# Reshaping a helical minibinder against a DUF3253 protein

A lone tryptophan was the only aromatic residue in our site, a patch of helices, strands and loops rich in arginine and lysine. It belonged to the target, a DUF3253 domain-containing protein from Alphaproteobacteria.

Target sequence: MSENAPDKPADKLDPVAETILALLQEAGPGASIAPDAVARAFWRPRAKPSDPADGWRRYMNAVNQQARHLARAGRIEILRKGEPVEDPHAPIKGVIRLRLPQG

The starting minibinder, 79 residues long: SLEEIAEDIVDEYIENGGKDPMRSAAVNAKYAYPDELEDGNSAEEIIRLLPRLLESVPEELREEIREDAEEVIREELGQ

The two are predicted to dock like this:
């Protein structure tokens, strides 16, 4: 991100997207995680003592947005009821989980 | 619909092993079904749907799932 700070950061992922990928790499191929797990992981090192215990909720929309971004780029799969969604560009309704692409 | 939410929550319990995945499902439902869950009134309606949804579940598991689901739904989607 900051390596060439004056210029547009080419190919740099949003920090939320980086957290998604890091958690999925840690979980491994075939494992899935829920979006709230990402929000909690992203929030924990950024939490302040004055934050409410549920401060991670403020990142949920960003997590869902970044998950769709990564799925559209082919970096992850979004699952509904255990199955990858067919078109990550279409609206996705319902509870989802995230997983590394199955190759 | 509230029935779809109840289904997602119960399915997560069954598919992913108990109360923790189910709690994640309830949390995520607030963002996946925003119009259905703007108010806390939906929690009790979802709970009322559980007996019918659990008819497909083996009888020996129904009470445990119902009790855990009611707790999770009230905690995450109520008040």
């Amino acid at each position: 991100m900051s390596e060439n700070a004056p210029d547009k950061p080419a190919d740099k992922l949003d920090p939320v997207a980086e957290t998604i990928l890091a958690l999925l790499q840690e979980a491994g191929p075939g494992a899935s995680i829920a979006p709230d797990a990402v929000a909690r992981a992203f929030w924990r090192p950024r939490a302040k003592p004055s934050d409410p215990a549920d401060g991670w909720r403020r990142y949920m929309n960003a997590v869902n947005q970044q998950a769709r971004h990564l799925a559209r780029a082919g970096r992850i799969e979004i699952l509904r009821k255990g199955e990858p969604v067919e078109d990550p560009h279409a609206p996705i309704k319902g509870v989802i989980r995230l997983r590394l692409p199955q190759g | 619909s509230l029935e779809e939410i109840a289904e997602d929550i119960v399915d997560e319990y069954i598919e992913n092993g108990g109360k923790d995945p189910m709690r994640s499902a309830a949390v995520n439902a607030k963002y996946a079904y925003p119009d259905e869950l703007e108010d806390g009134n939906s929690a009790e309606e979802i709970i009322r749907l559980l007996p019918r949804l659990l008819e497909s579940v083996p009888e020996e598991l129904r009470e445990e799932i119902r009790e855990d689901a009611e707790e999770v739904i009230r905690e995450e989607l109520g008040q």

Every structure and binding outcome here was estimated by computation, and none was measured.

The binder's first helix presented acidic side chains to the target's R80, K81 and R97. Its second lay against the target's P35, D36 and that tryptophan, W56. Each mutant was built from and compared with the best design so far, called the parent.

## 1. E7→I and S24→D

On helix 1, the binder's E7 grazed target K81, while S24 on helix 2 hydrogen-bonded to target D36. The mutant came out far behind in the prediction, with no reliable docking arrangement. Placing one aspartate against another probably caused repulsion, though neither change was tested alone.

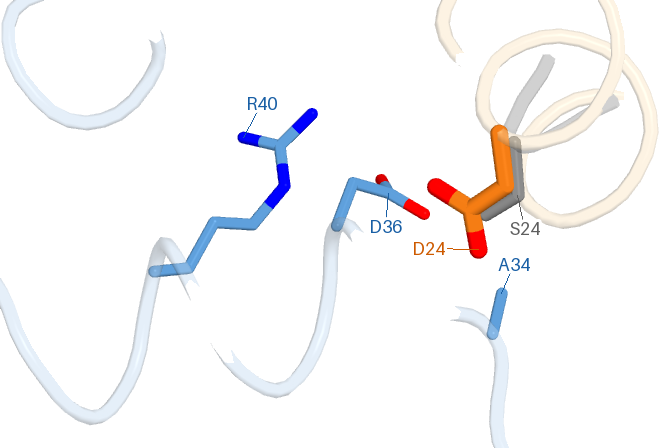
S24→D near target A34, D36 and R40, with the old side chain gray, the new one orange and target residues blue. Each close-up shows one of several predicted models, with close polar atoms joined by dashes; the discussion ignores those that don't recur across predictions.

## 2. V27→R

The binder's V27, on helix 2, rested against target D36 and W56. Arginine left the prediction essentially unchanged, and the parent stayed. It kept both contacts and formed a salt bridge with D36, but repulsion from nearby target R40 may have cancelled the gain.

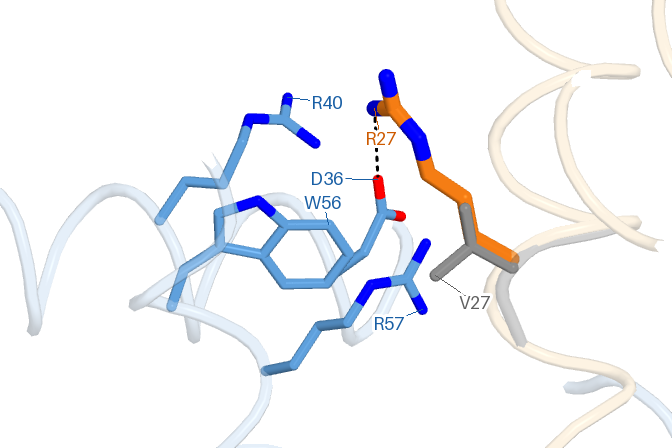
V27→R among target D36, R40, W56 and R57.

## 3. V27→W and N28→M

Here the same valine changed along with binder N28, which touched target P35 and hydrogen-bonded to D36. The predicted effect was strongly negative, and no trustworthy complex emerged. Tryptophan may have been too bulky, and methionine could not replace asparagine's hydrogen bond.

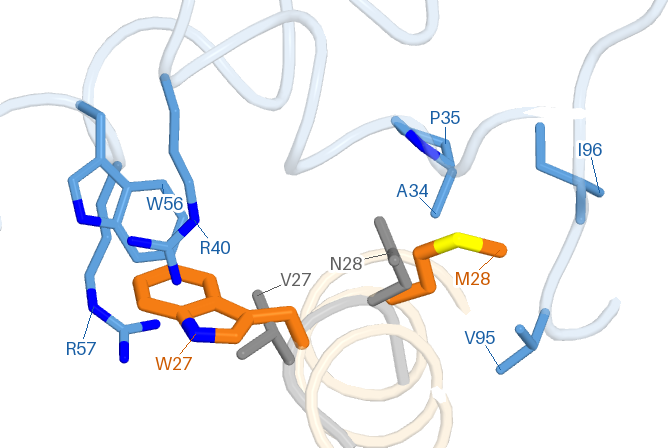
V27→W and N28→M, overlaid on the earlier pose, near target P35, R40, W56 and V95.

## 4. D8→Y

The binder's D8, on helix 1, formed salt bridges with target R80 and K81 and hydrogen-bonded to the backbone of V95. Tyrosine was predicted to diminish binding sharply. The binder could no longer be placed with confidence, suggesting that this compact, charged side chain had anchored it.

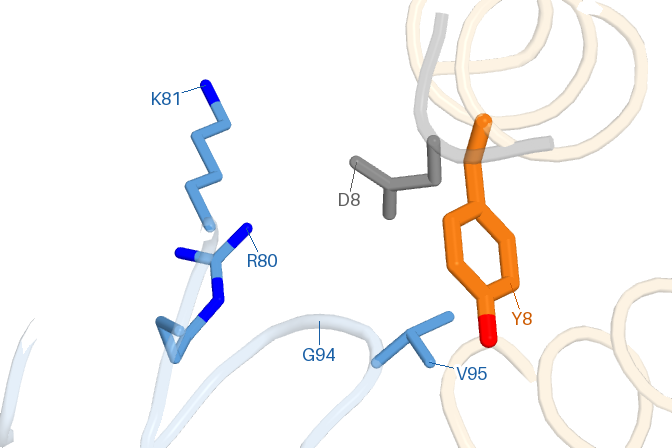
D8→Y beside target R80, K81, G94 and V95.

## 5. A43→V

Over on helix 3, binder A43 had no lasting contact with the target. The mutant finished level in the prediction and was set aside. Valine made no lasting contact either, which probably explained the tie.

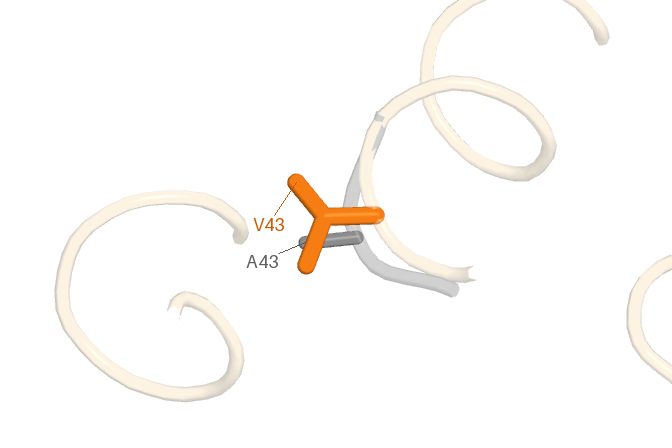
A43→V, with no target residue near enough to draw.

## 6. N16→A and V27→R

Binder N16, on helix 1, brushed target R97, while V27 lay against target D36 and W56. Predicted binding held about steady, so the parent remained. Alanine settled against R97, and arginine again paired with D36 close to target R40, perhaps repeating its trade of attraction for repulsion.

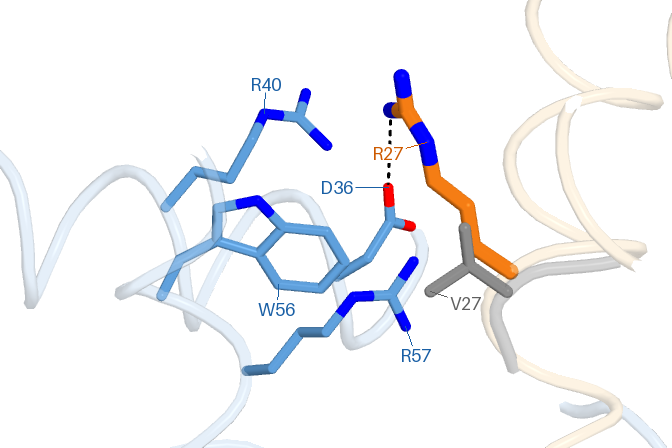
V27→R with target D36, R40, W56 and R57.

## 7. D8→A and A29→F

The binder's D8 bridged target R80 and K81, and A29 on helix 2 only skimmed target V95. This pair fell far behind in the prediction, without a dependable pose. Losing the aspartate was a likely cause, as with tyrosine, although phenylalanine may have added crowding.

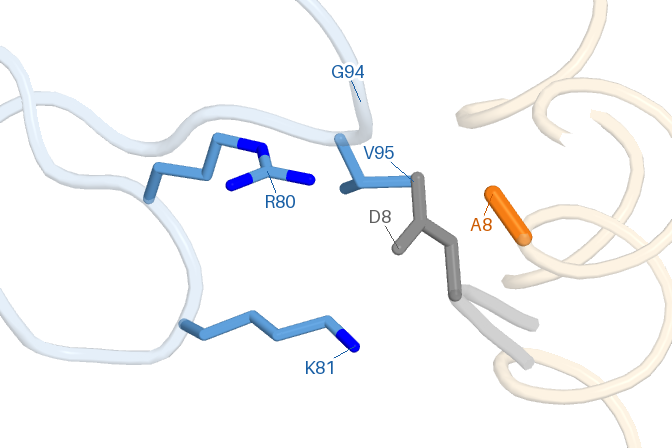
D8→A facing target R80, K81, G94 and V95.

## 8. N28→Q and L53→V

Binder N28 touched target P35 and D36, whereas L53 on helix 3 had no regular target partner. The predicted effect was positive, and this mutant became the parent.

The longer glutamine gave up D36, touched target V95 and hydrogen-bonded to the backbone of I96. Binder E12 and A25 also settled against V95. That packing may have helped, but the credit could not be divided between the changes.

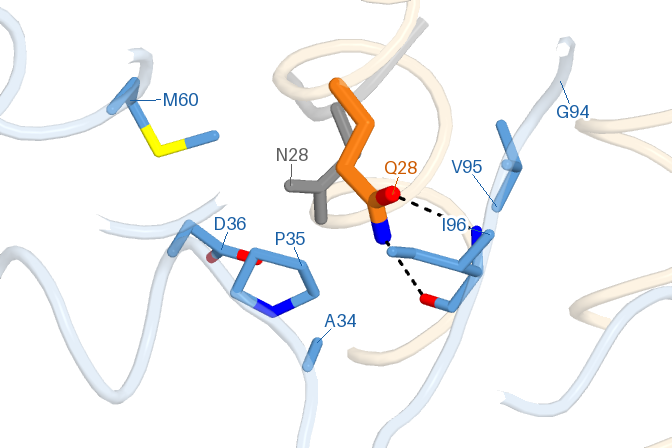
N28→Q amid target P35, D36, V95 and I96.

## 9. E12→G and Q28→N

On helix 1, binder E12 formed a salt bridge with target R97 and touched V95, while Q28 reached target P35, V95 and I96. Together the changes were predicted to boost binding, and both were carried forward.

Glycine made no steady contact, but the restored asparagine hydrogen-bonded to both the side chain and backbone of target D36. Binder Y31 gained a hydrogen bond to target R57, and binder A32 met V95. Perhaps removing the glutamate let helix 2 seat better.

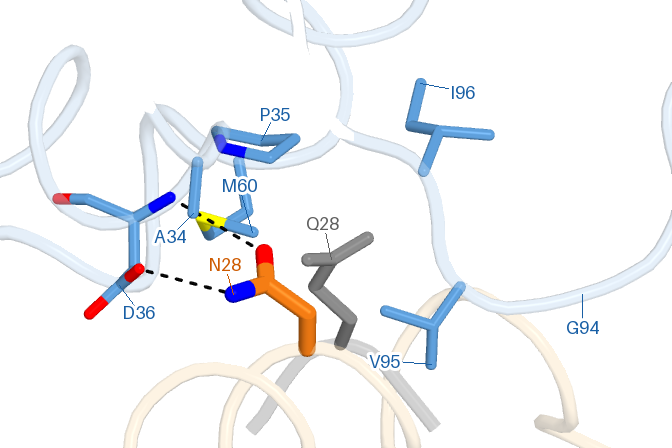
Q28→N amid target P35, D36, V95 and I96.

## 10. N28→Q

Now binder N28, with its hydrogen bonds to target D36, changed alone. The mutant came out behind in the prediction and was dropped. Glutamine again reached the backbone of target I96, while the new contacts of binder Y31 and A32 disappeared. Asparagine apparently fitted this parent better; the gain in mutant 8 may have depended on E12 or come from L53→V.

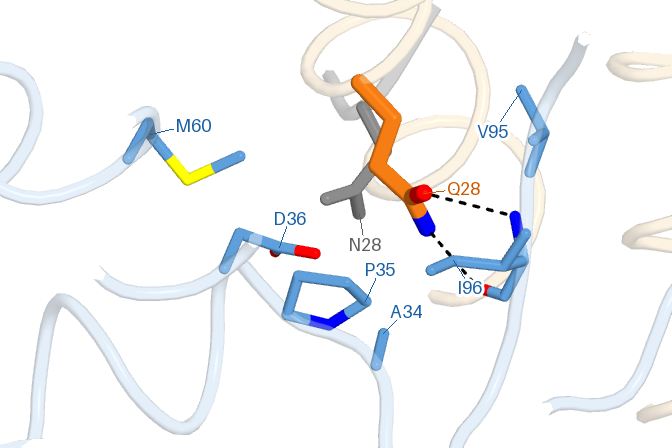
N28→Q near target P35, D36, V95 and I96.

## 11. E15→I

The binder's E15, on helix 1, leaned on target K81 without forming a salt bridge. Isoleucine came out ahead in the prediction and joined the parent. It touched the same lysine, and its nonpolar surface plausibly made a better match for the hydrocarbon stem of that side chain.

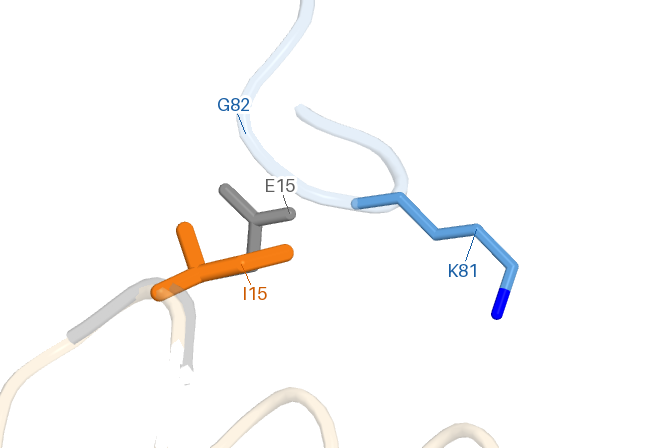
E15→I beside target K81 and G82.

## 12. A32→T

Binder A32, on helix 2, nestled against the target loop at G94 and V95. Threonine was predicted to diminish binding and was not kept. It hydrogen-bonded to the G94 backbone but lost V95, while binder N28 lost its bond to the target D36 backbone and Y31 its bond to target R57. The branched side chain probably nudged the helix aside.

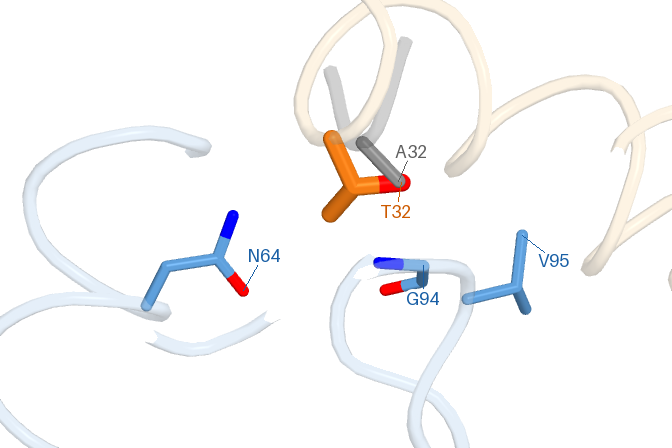
A32→T next to target N64, G94 and V95.

## 13. A25→L and Y31→Q

Along helix 2, binder A25 scarcely reached target V95, while Y31 lay on target M60 and hydrogen-bonded to R57. The predicted effect was heavily negative, leaving no convincing pose. Crowding by leucine, loss of the aromatic ring, or both could have been responsible.

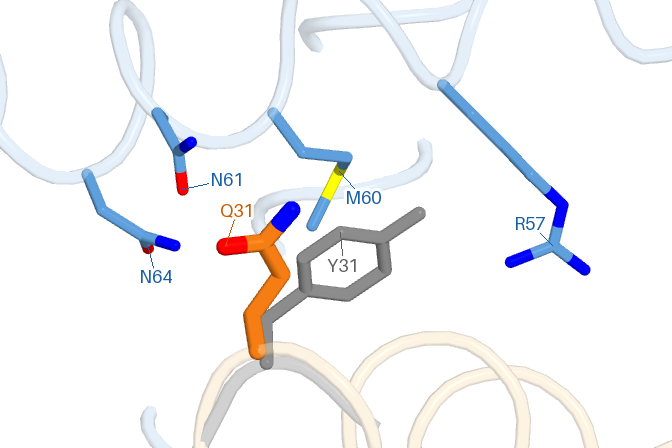
Y31→Q, overlaid on the earlier pose, near target R57, M60, N61 and N64.

## 14. N16→E and A32→D

In this parent, binder N16 hydrogen-bonded to target R97, and A32 sat against target G94 and V95. The mutant trailed far behind in the prediction and could not be docked reliably. Pressing a charge against that uncharged stretch of loop was a plausible cost, though the aspartate was not tested alone.

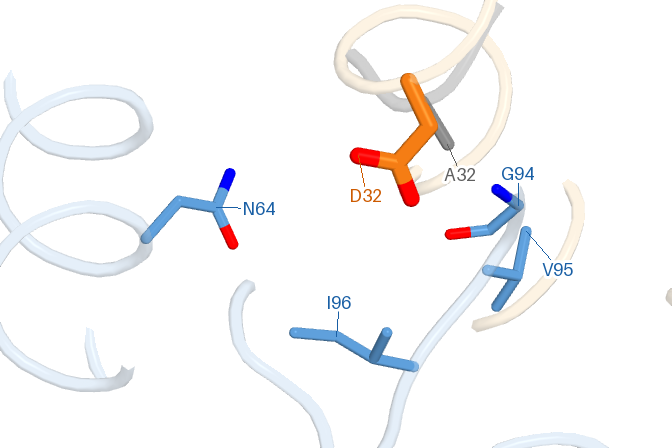
A32→D, overlaid on the earlier pose, near target N64, G94, V95 and I96.

## 15. A25→L

Binder A25, just within reach of target V95, now changed by itself. Leucine was predicted to diminish binding greatly. It did pack against V95, so the contacts offered no clear explanation; its bulk may have disturbed the fit. This change alone could therefore have accounted for mutant 13.

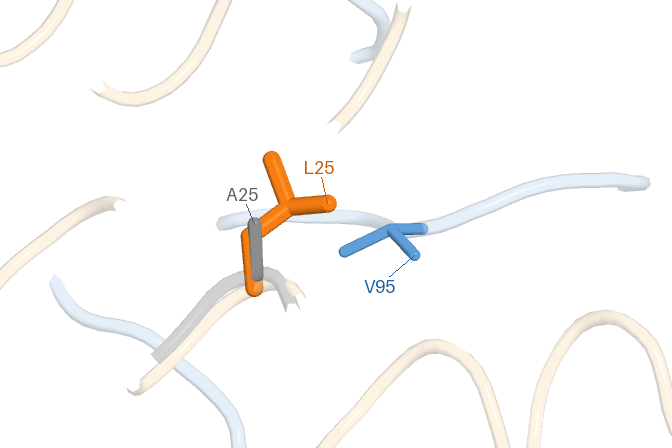
A25→L beside target V95.

## 16. N16→Y and Y33→I

Binder N16 bonded to target R97, and Y33, in the loop after helix 2, covered target G94. The prediction put this mutant far behind, and the parent stood. The new tyrosine still touched R97 but hydrogen-bonded to the backbone of target G82 instead. Isoleucine stayed on G94, while binder A32 lost V95. Either the shifted bond or the loss of a flat ring over glycine may have mattered.

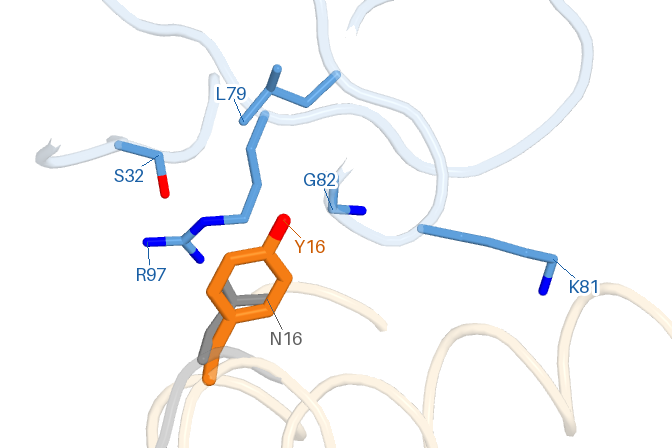
N16→Y among target S32, L79, K81, G82 and R97.

## What the target wanted

The best design was mutant 11, which carried E12→G, E15→I and L53→V and came out far ahead of the start in the prediction.

Final sequence: SLEEIAEDIVDGYIINGGKDPMRSAAVNAKYAYPDELEDGNSAEEIIRLLPRVLESVPEELREEIREDAEEVIREELGQ

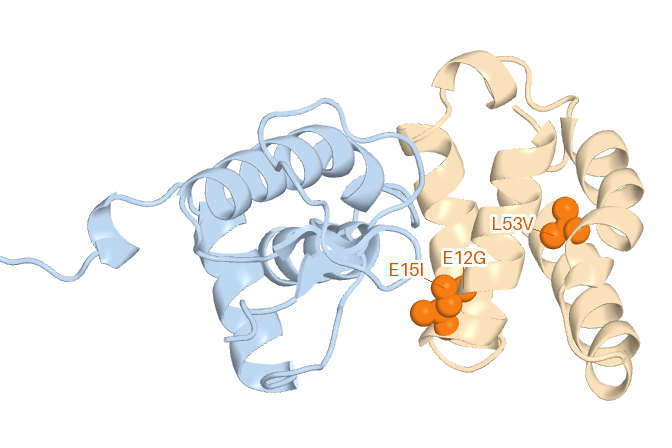
The final complex, with the target pale blue, the binder pale orange and side chains that differ from the start as orange spheres.

On binder helix 1, the predictions favored aspartate at position 8, facing target R80, K81 and the V95 backbone, and nonpolar isoleucine at 15, against K81. Binder E4, E7 and D11 added salt bridges to target lysines, and N16 bonded to target R97. The salt bridge from position 12 was dispensable.

On helix 2, they favored asparagine at 28, bonded to target D36 in the final setting, and small alanines at 25 and 32 beside target V95. Position 27, against the target's tryptophan, accepted valine or arginine. Binder S24 bonded to D36, and the rings of Y31 and Y33 covered target M60 and G94, though none of these was changed alone.

Above all, the predictions argued against replacing the binder's D8 or enlarging A25 or A32, even when the larger residue made a new contact. More tentatively, they disfavored acids at 24 and 32 and added bulk at 27 and 28 together.